Student: How does a binder grip a helical surface where hydrophobic side chains lie among histidines and charged groups? That is the problem posed by our target, an archaeal ArnR1-like winged helix-turn-helix domain-containing protein.

The target sequence is: MEKARNNRKGVVYNTKILKMGWRTRRQIIIEILRILNREKRGLRITRLMRKVGVNFLMLKPYLKELISLELVEKRPYREAYRLFITSKGQEVNHHFFITDSIEREFGLILYK

The starting binder, a nanobody, is: EVQLVESGGGLVQAGGSLRLSCVASGITSSSSLRAWYRQPPGNERDWVATIFRRNTEYADSVKGRFTVSRDNAKNTLYLQMNSLEPEDTATYYCWDGPSKIWGQGTLVTVSS

Folding the sequences together gives this model.
Amino acid sequence: MEKARNNRKGVVYNTKILKMGWRTRRQIIIEILRILNREKRGLRITRLMRKVGVNFLMLKPYLKELISLELVEKRPYREAYRLFITSKGQEVNHHFFITDSIEREFGLILYK
Amino acid sequence: EVQLVESGGGLVQAGGSLRLSCVASGITSSSSLRAWYRQPPGNERDWVATIFRRNTEYADSVKGRFTVSRDNAKNTLYLQMNSLEPEDTATYYCWDGPSKIWGQGTLVTVSS
């Protein structure tokens, strides 16, 4: 790992992270929005953790930022809450889909 | 000015199929981002599928059953719906990404 120093913070907490390899902050945000966009009934944080493949300590700052930007919102459900993508978040997700489509059209494989 | 008109909705029994059409008129791009949404009775509008150029993306609840396509010569977006379930009952809307214009909707009712 030529530039991958031993101090990398991308600690792998489950098999889904290993399957996808190391991810940048941008990639994790894209995955969160895409997953929430597909889940119309919203997701509890534990299920989002499993689908993204990160633990709570890693996911928490992403959720805080996305909620502050009004891209994601919490809705009460029983004794907890579920996470939903907002209309603004869907717009951002559409832009990510366009970029991904163009990259694939030109054969750019940025992750395997 | 962009205008979108959906058609093809109706009553269908569970397990059946239906094809929706969305004809666009006005100043449009044949490679623009287009999407299908649906609004179940008494609920918020949910994203169903998106198409940009040759790339498509689907909500998890419809993946494998629904197919979005378009005919650029007719400026028409299609939604092929197979293996319909009562939960698919909704008003289906066509959306144009660049203009952010919605169609008027077409009602799909799936009976048991």

Tutor: It has to suit both the greasy and the polar parts. Every structure and binding effect we discuss is computed, not measured. Numbering runs sequentially along each chain, without an antibody scheme, and each trial is compared with the parent sequence, the best design so far.

Student: Is there any binding benefit from G97H, at a CDR3 glycine with no steady target contact?

Tutor: Yes, a predicted benefit, and it enters the parent sequence. The histidine rests against target I98, so a side chain here probably reaches surface that glycine leaves uncovered.

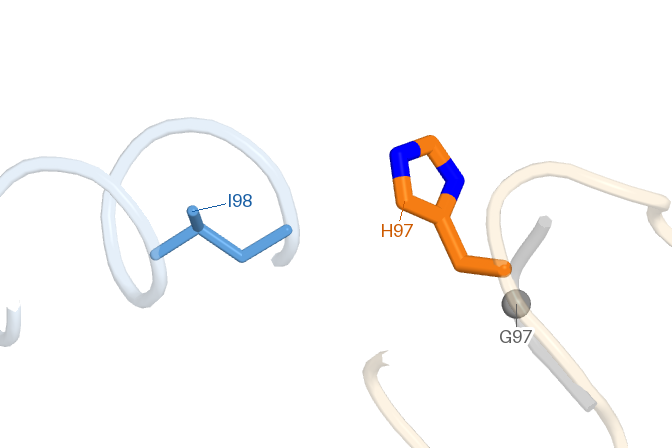
G97H is shown beside target I98, with the old residue gray, the new one orange and the target blue. In every panel, a dashed line is a polar contact in that particular model; some don't hold up in repeat predictions, and the text doesn't count them.

Student: Binder S32, in CDR1, has no lasting contact with the target. Does S32N undermine what the parent sequence does well?

Tutor: No, it keeps pace in the prediction, and serine stays. Asparagine finds no partner either, which may be why little changes.

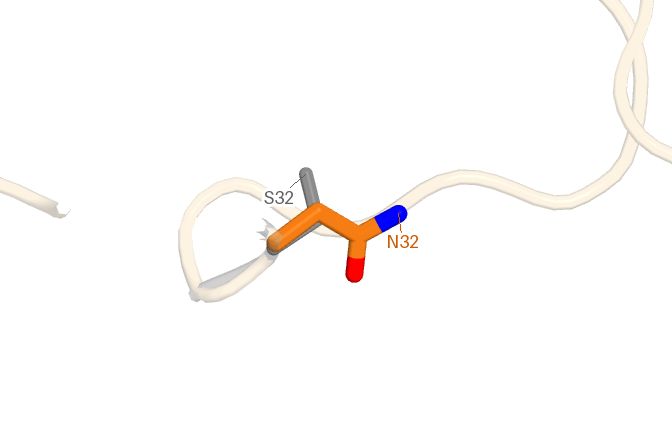
S32N is shown with no target residue close enough to draw.

Student: In CDR2, N55 touches target F97 and hydrogen-bonds to S101, while K100 in CDR3 forms a salt bridge with target E91. Is binding lower or higher after N55T with K100Y?

Tutor: Predicted binding is lower, so neither is kept. Threonine retains only target F97. Tyrosine lies against target E91 and hydrogen-bonds to H95, but cannot form the salt bridge. Losing the original polar contacts may be the cost, though neither replacement can be blamed individually.

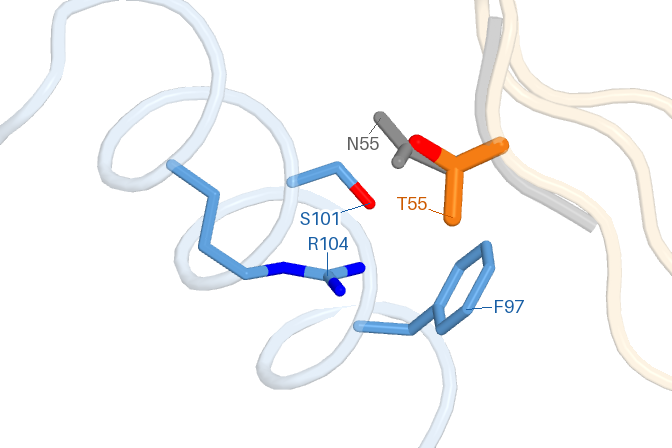
N55T is shown with target F97, S101 and R104.

Student: In CDR2, R53 pairs with target E105, and A59 grazes target R38. Is my colleague right that R53L with A59W binds more poorly?

Tutor: Yes, the prediction agrees, and both are set aside. Leucine touches target I102 and E105, and tryptophan meets target K40. Binder R54 takes over the bridge to E105, while binder E44 loses its bridge to target R75. Disturbed charge pairing could explain the decline, with either replacement responsible.

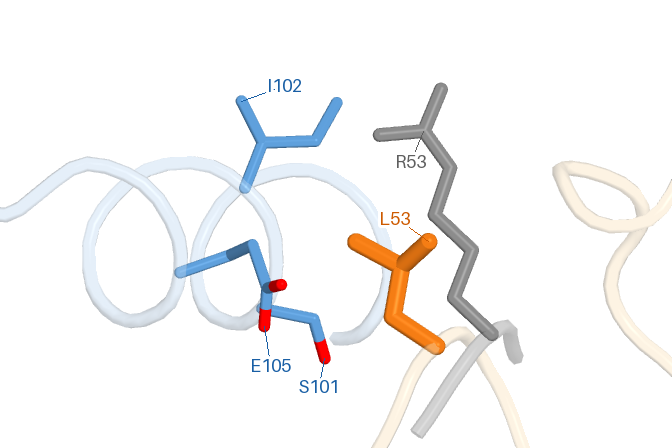
R53L is shown with target S101, I102 and E105.

Student: Is P98G, at a CDR3 proline with no regular target partner, likely to be harmful?

Tutor: No, it is predicted to be neutral, and proline remains. Glycine also stays clear of the target. Binder H97 gains contact with target H94, without evident benefit.

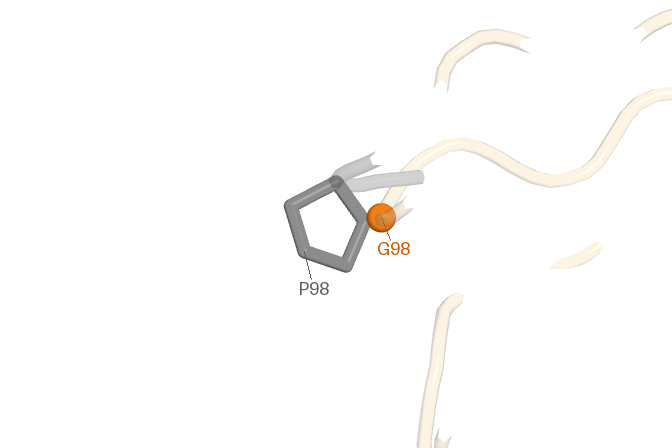
P98G is shown with no target residue near enough to include.

Student: F52 in CDR2 sits against target F97, I98, S101 and I102. If I drop F52K from the panel, would I miss a better binder?

Tutor: No, drop it; predicted binding declines sharply. The variant has no reliable modelled placement, so its contacts are unknown. Plausibly, this largely hydrophobic patch tolerates a charge poorly in place of a ring.

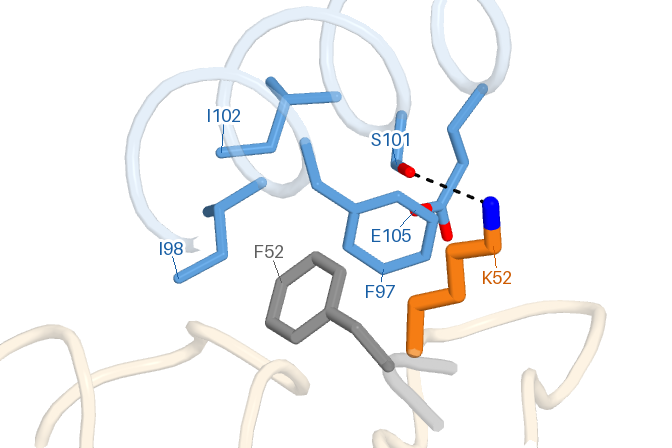
F52K is shown with target F97, I98, S101, I102 and E105.

Student: R54 in CDR2 only brushes target E105. Does R54G bring any benefit?

Tutor: No benefit and no harm are predicted, so arginine stays. Glycine makes no steady target contact, which suggests that this arginine contributes little in the parent sequence.

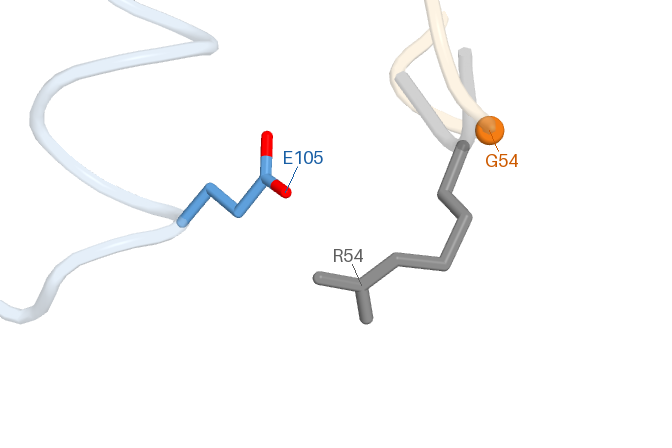
R54G is shown with target E105.

Student: Binder F52 covers that hydrophobic patch, and binder H97 touches target I98. Does F52Y with H97L undermine the arrangement?

Tutor: No, the pair is predicted to build on it, and both join the parent sequence. Tyrosine contacts target F97, I98 and S101, while leucine leans on target H95. Binder D60 also replaces binder E57 in a bridge to target R38. Packing may improve, but this trial alone cannot assign the credit.

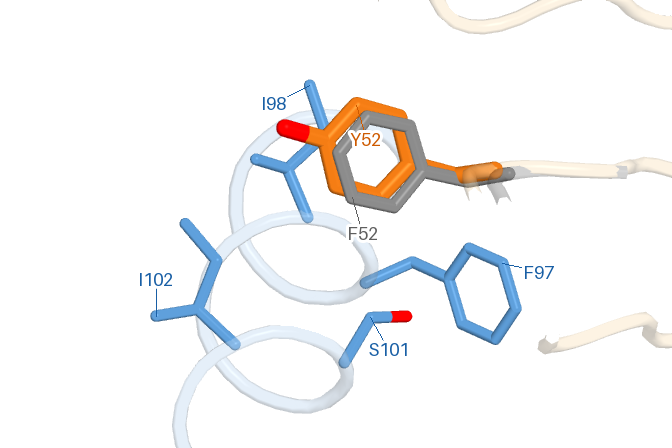
F52Y is shown with target F97, I98, S101 and I102.

Student: Binder N55 now touches target F97 and hydrogen-bonds to S101 and R104. Is binding lower or higher after N55F?

Tutor: Neither; it is computed to be essentially the same, and asparagine is retained. The ring lies along target S101, R104 and E105, and binder E57 regains its bridge to target R38. These contacts may offset the lost hydrogen bonds.

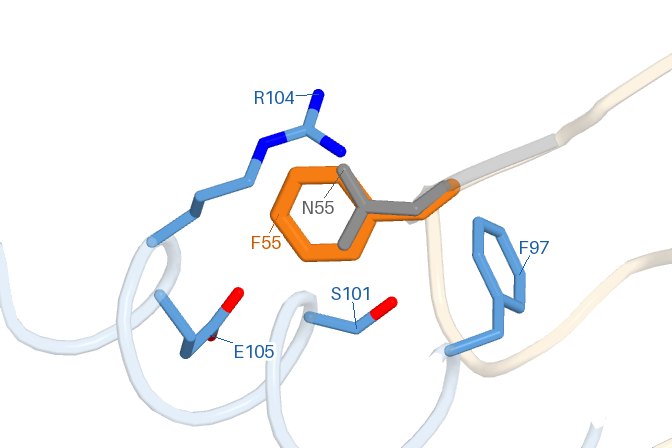
N55F is shown with target F97, S101, R104 and E105.

Student: Binder L97 rests on target H95. My colleague thinks L97H binds more poorly. What is your opinion?

Tutor: The prediction supports your colleague, so leucine stays. Histidine still touches target H95, but binder K100 loses its packing against target E91. With binder Y52 unchanged, this isolates an advantage for leucine, perhaps a better nonpolar fit against the helix.

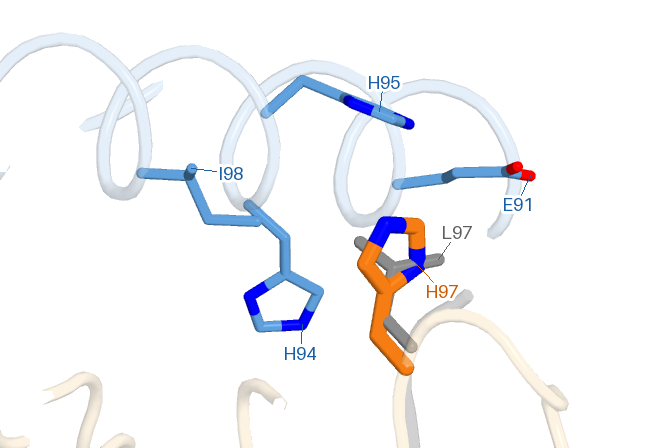
L97H is shown with target E91, H94, H95 and I98.

Student: E57 in CDR2 forms a salt bridge with target R34 and touches F97. Is E57D likely to be harmful?

Tutor: No, it is predicted to be beneficial, and it is carried forward. Aspartate keeps target F97 and bridges to target R38, which binder D60 gives up. The shorter side chain may hold the same negative charge in a more favorable place.

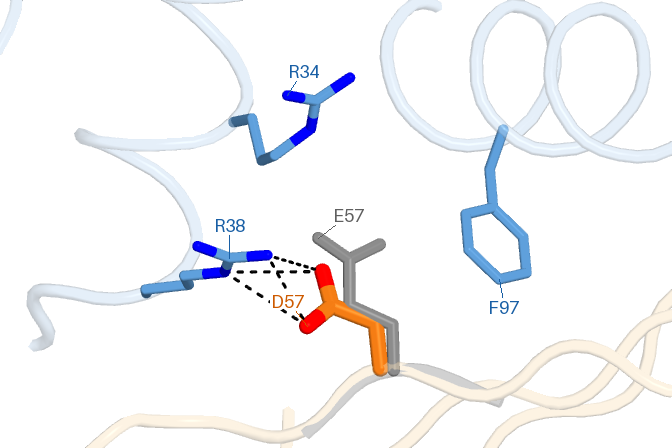
E57D is shown with target R34, R38 and F97.

Student: In the current model, binder Y52 contacts target F97, I98, S101 and I102. Would leaving out Y52I mean missing a better binder?

Tutor: No, leave it out; computed binding is far worse. Isoleucine keeps target F97 and I98 but misses S101 and I102. Being hydrophobic seems insufficient here, since a short, branched side chain cannot span the patch as a flat ring does.

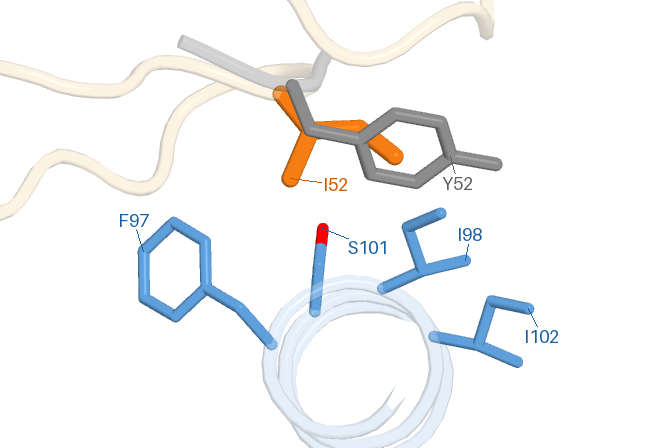
Y52I is shown with target F97, I98, S101 and I102.

Student: Is there any benefit from L97A, which trims the binder leucine lying on target H95?

Tutor: None. It is a predicted liability and is not adopted. Alanine has no steady hold on the target, and packing also disappears between binder T50 and target H94, and between binder K100 and target E91. This position apparently needs enough bulk to reach the helix.

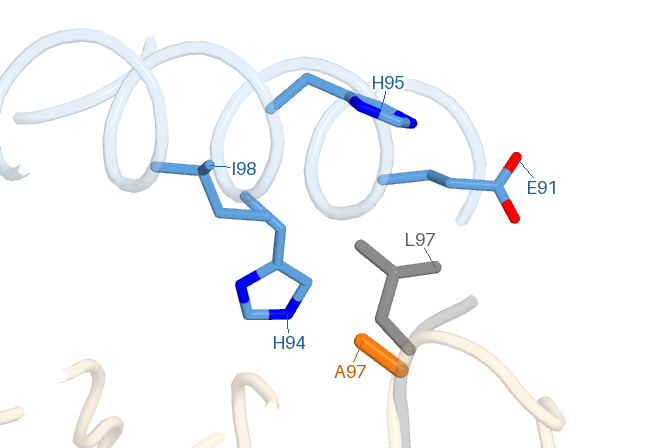
L97A is shown with target E91, H94, H95 and I98.

Student: L33 in CDR1 nestles against target H94 and I98. Does L33A undermine the parent sequence?

Tutor: Yes, severely in the prediction, so leucine remains. Alanine touches target I98 but loses H94. New contacts from binder Y37 to target Q90 and from binder L97 to target I98 do not compensate. The smaller side chain may leave a gap.

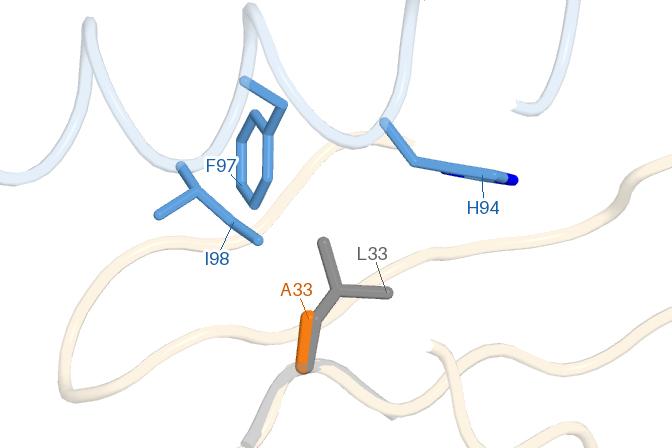
L33A is shown with target H94, F97 and I98.

Student: For that same leucine against target H94 and I98, is binding lower or higher after L33I?

Tutor: Predicted binding is much lower, and the parent sequence stands. Isoleucine touches the same residues, so the contacts do not explain the loss. Together with the alanine result, it suggests that leucine's particular shape matters, as isoleucine branches closer to the backbone.

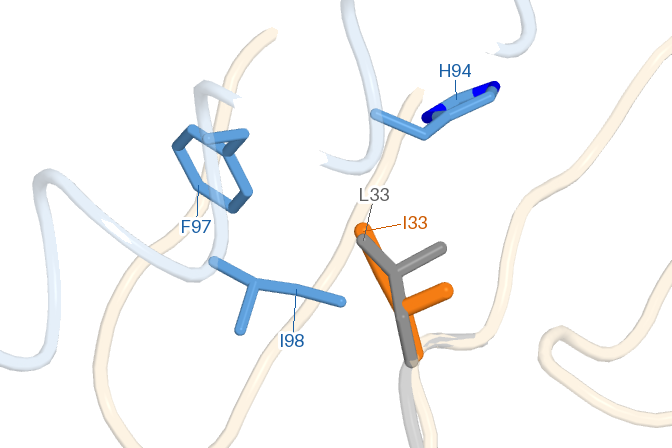
L33I is shown with target H94, F97 and I98.

Student: Y52F removes the hydroxyl from the binder ring covering target F97, I98, S101 and I102. Does it bind more poorly, as my colleague suspects?

Tutor: No, predicted binding is comparable, and tyrosine stays. Phenylalanine covers the same residues, so the hydroxyl appears dispensable. That also points to H97L as the likely source of the earlier paired gain.

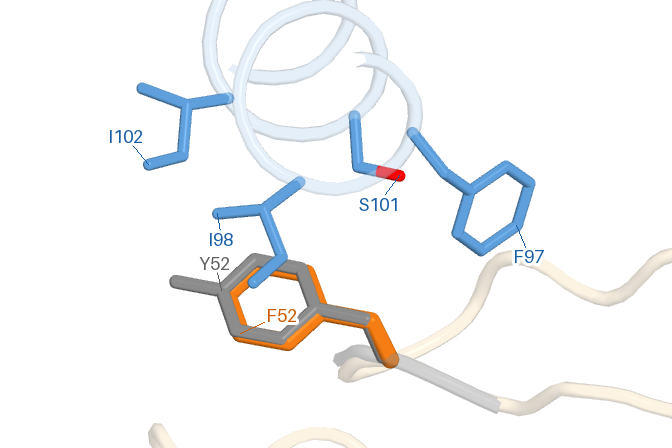
Y52F is shown with target F97, I98, S101 and I102.

Student: Binder D57 pairs with target R38 and touches F97. Is D57A likely to do harm?

Tutor: Yes, harm is predicted, so aspartate is kept. Alanine still meets target F97 but cannot form the salt bridge. Binder D60 resumes pairing with target R38, apparently an inadequate substitute for a charge at position 57.

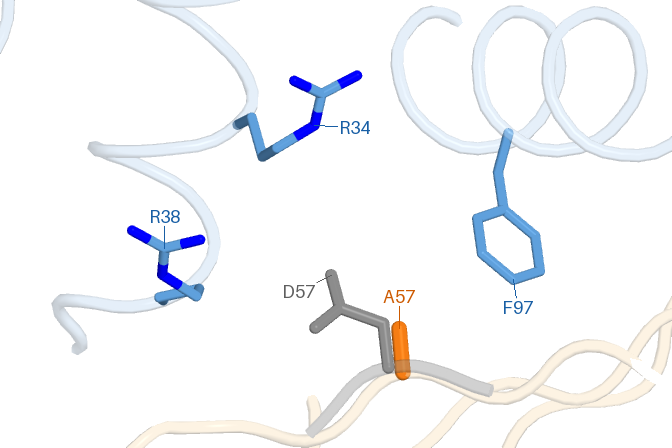
D57A is shown with target R34, R38 and F97.

Student: Which design comes out best overall?

Tutor: The one carrying F52Y, E57D and G97L relative to the start. It is predicted to bind far better than the starting nanobody, with moderate confidence in the modelled interface.

Its sequence is: EVQLVESGGGLVQAGGSLRLSCVASGITSSSSLRAWYRQPPGNERDWVATIYRRNTDYADSVKGRFTVSRDNAKNTLYLQMNSLEPEDTATYYCWDLPSKIWGQGTLVTVSS

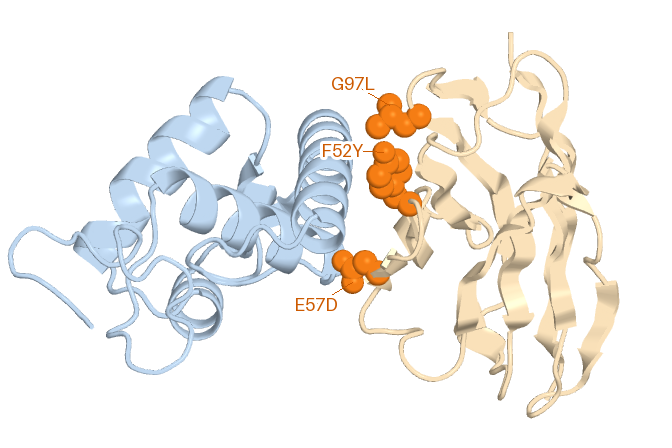
The whole final complex is shown with the target pale blue, the binder pale orange and the side chains that differ from the start as orange spheres.

Student: So what does this target want from a binder?

Tutor: The predictions favor close packing along the target helix from H94 to I102. On the binder, that means an aromatic ring at 52, either tyrosine or phenylalanine, leucine at 33 against target H94 and I98, and leucine at 97 against target H95.

Around that core, they favor aspartate at binder position 57, facing target R38. Binder R53 and K100, which pair with target E105 and E91, look worth keeping, although that evidence comes only from double replacements. Binder positions 32, 54 and 98 tolerate the replacements tried, and 55 accepts phenylalanine.

The predictions argue most strongly against lysine or isoleucine at binder position 52 and alanine or isoleucine at 33. They also disfavor shrinking residue 97 or removing the charge at 57. In the core, shape appears to matter along with hydrophobicity, so even a conservative replacement can be costly.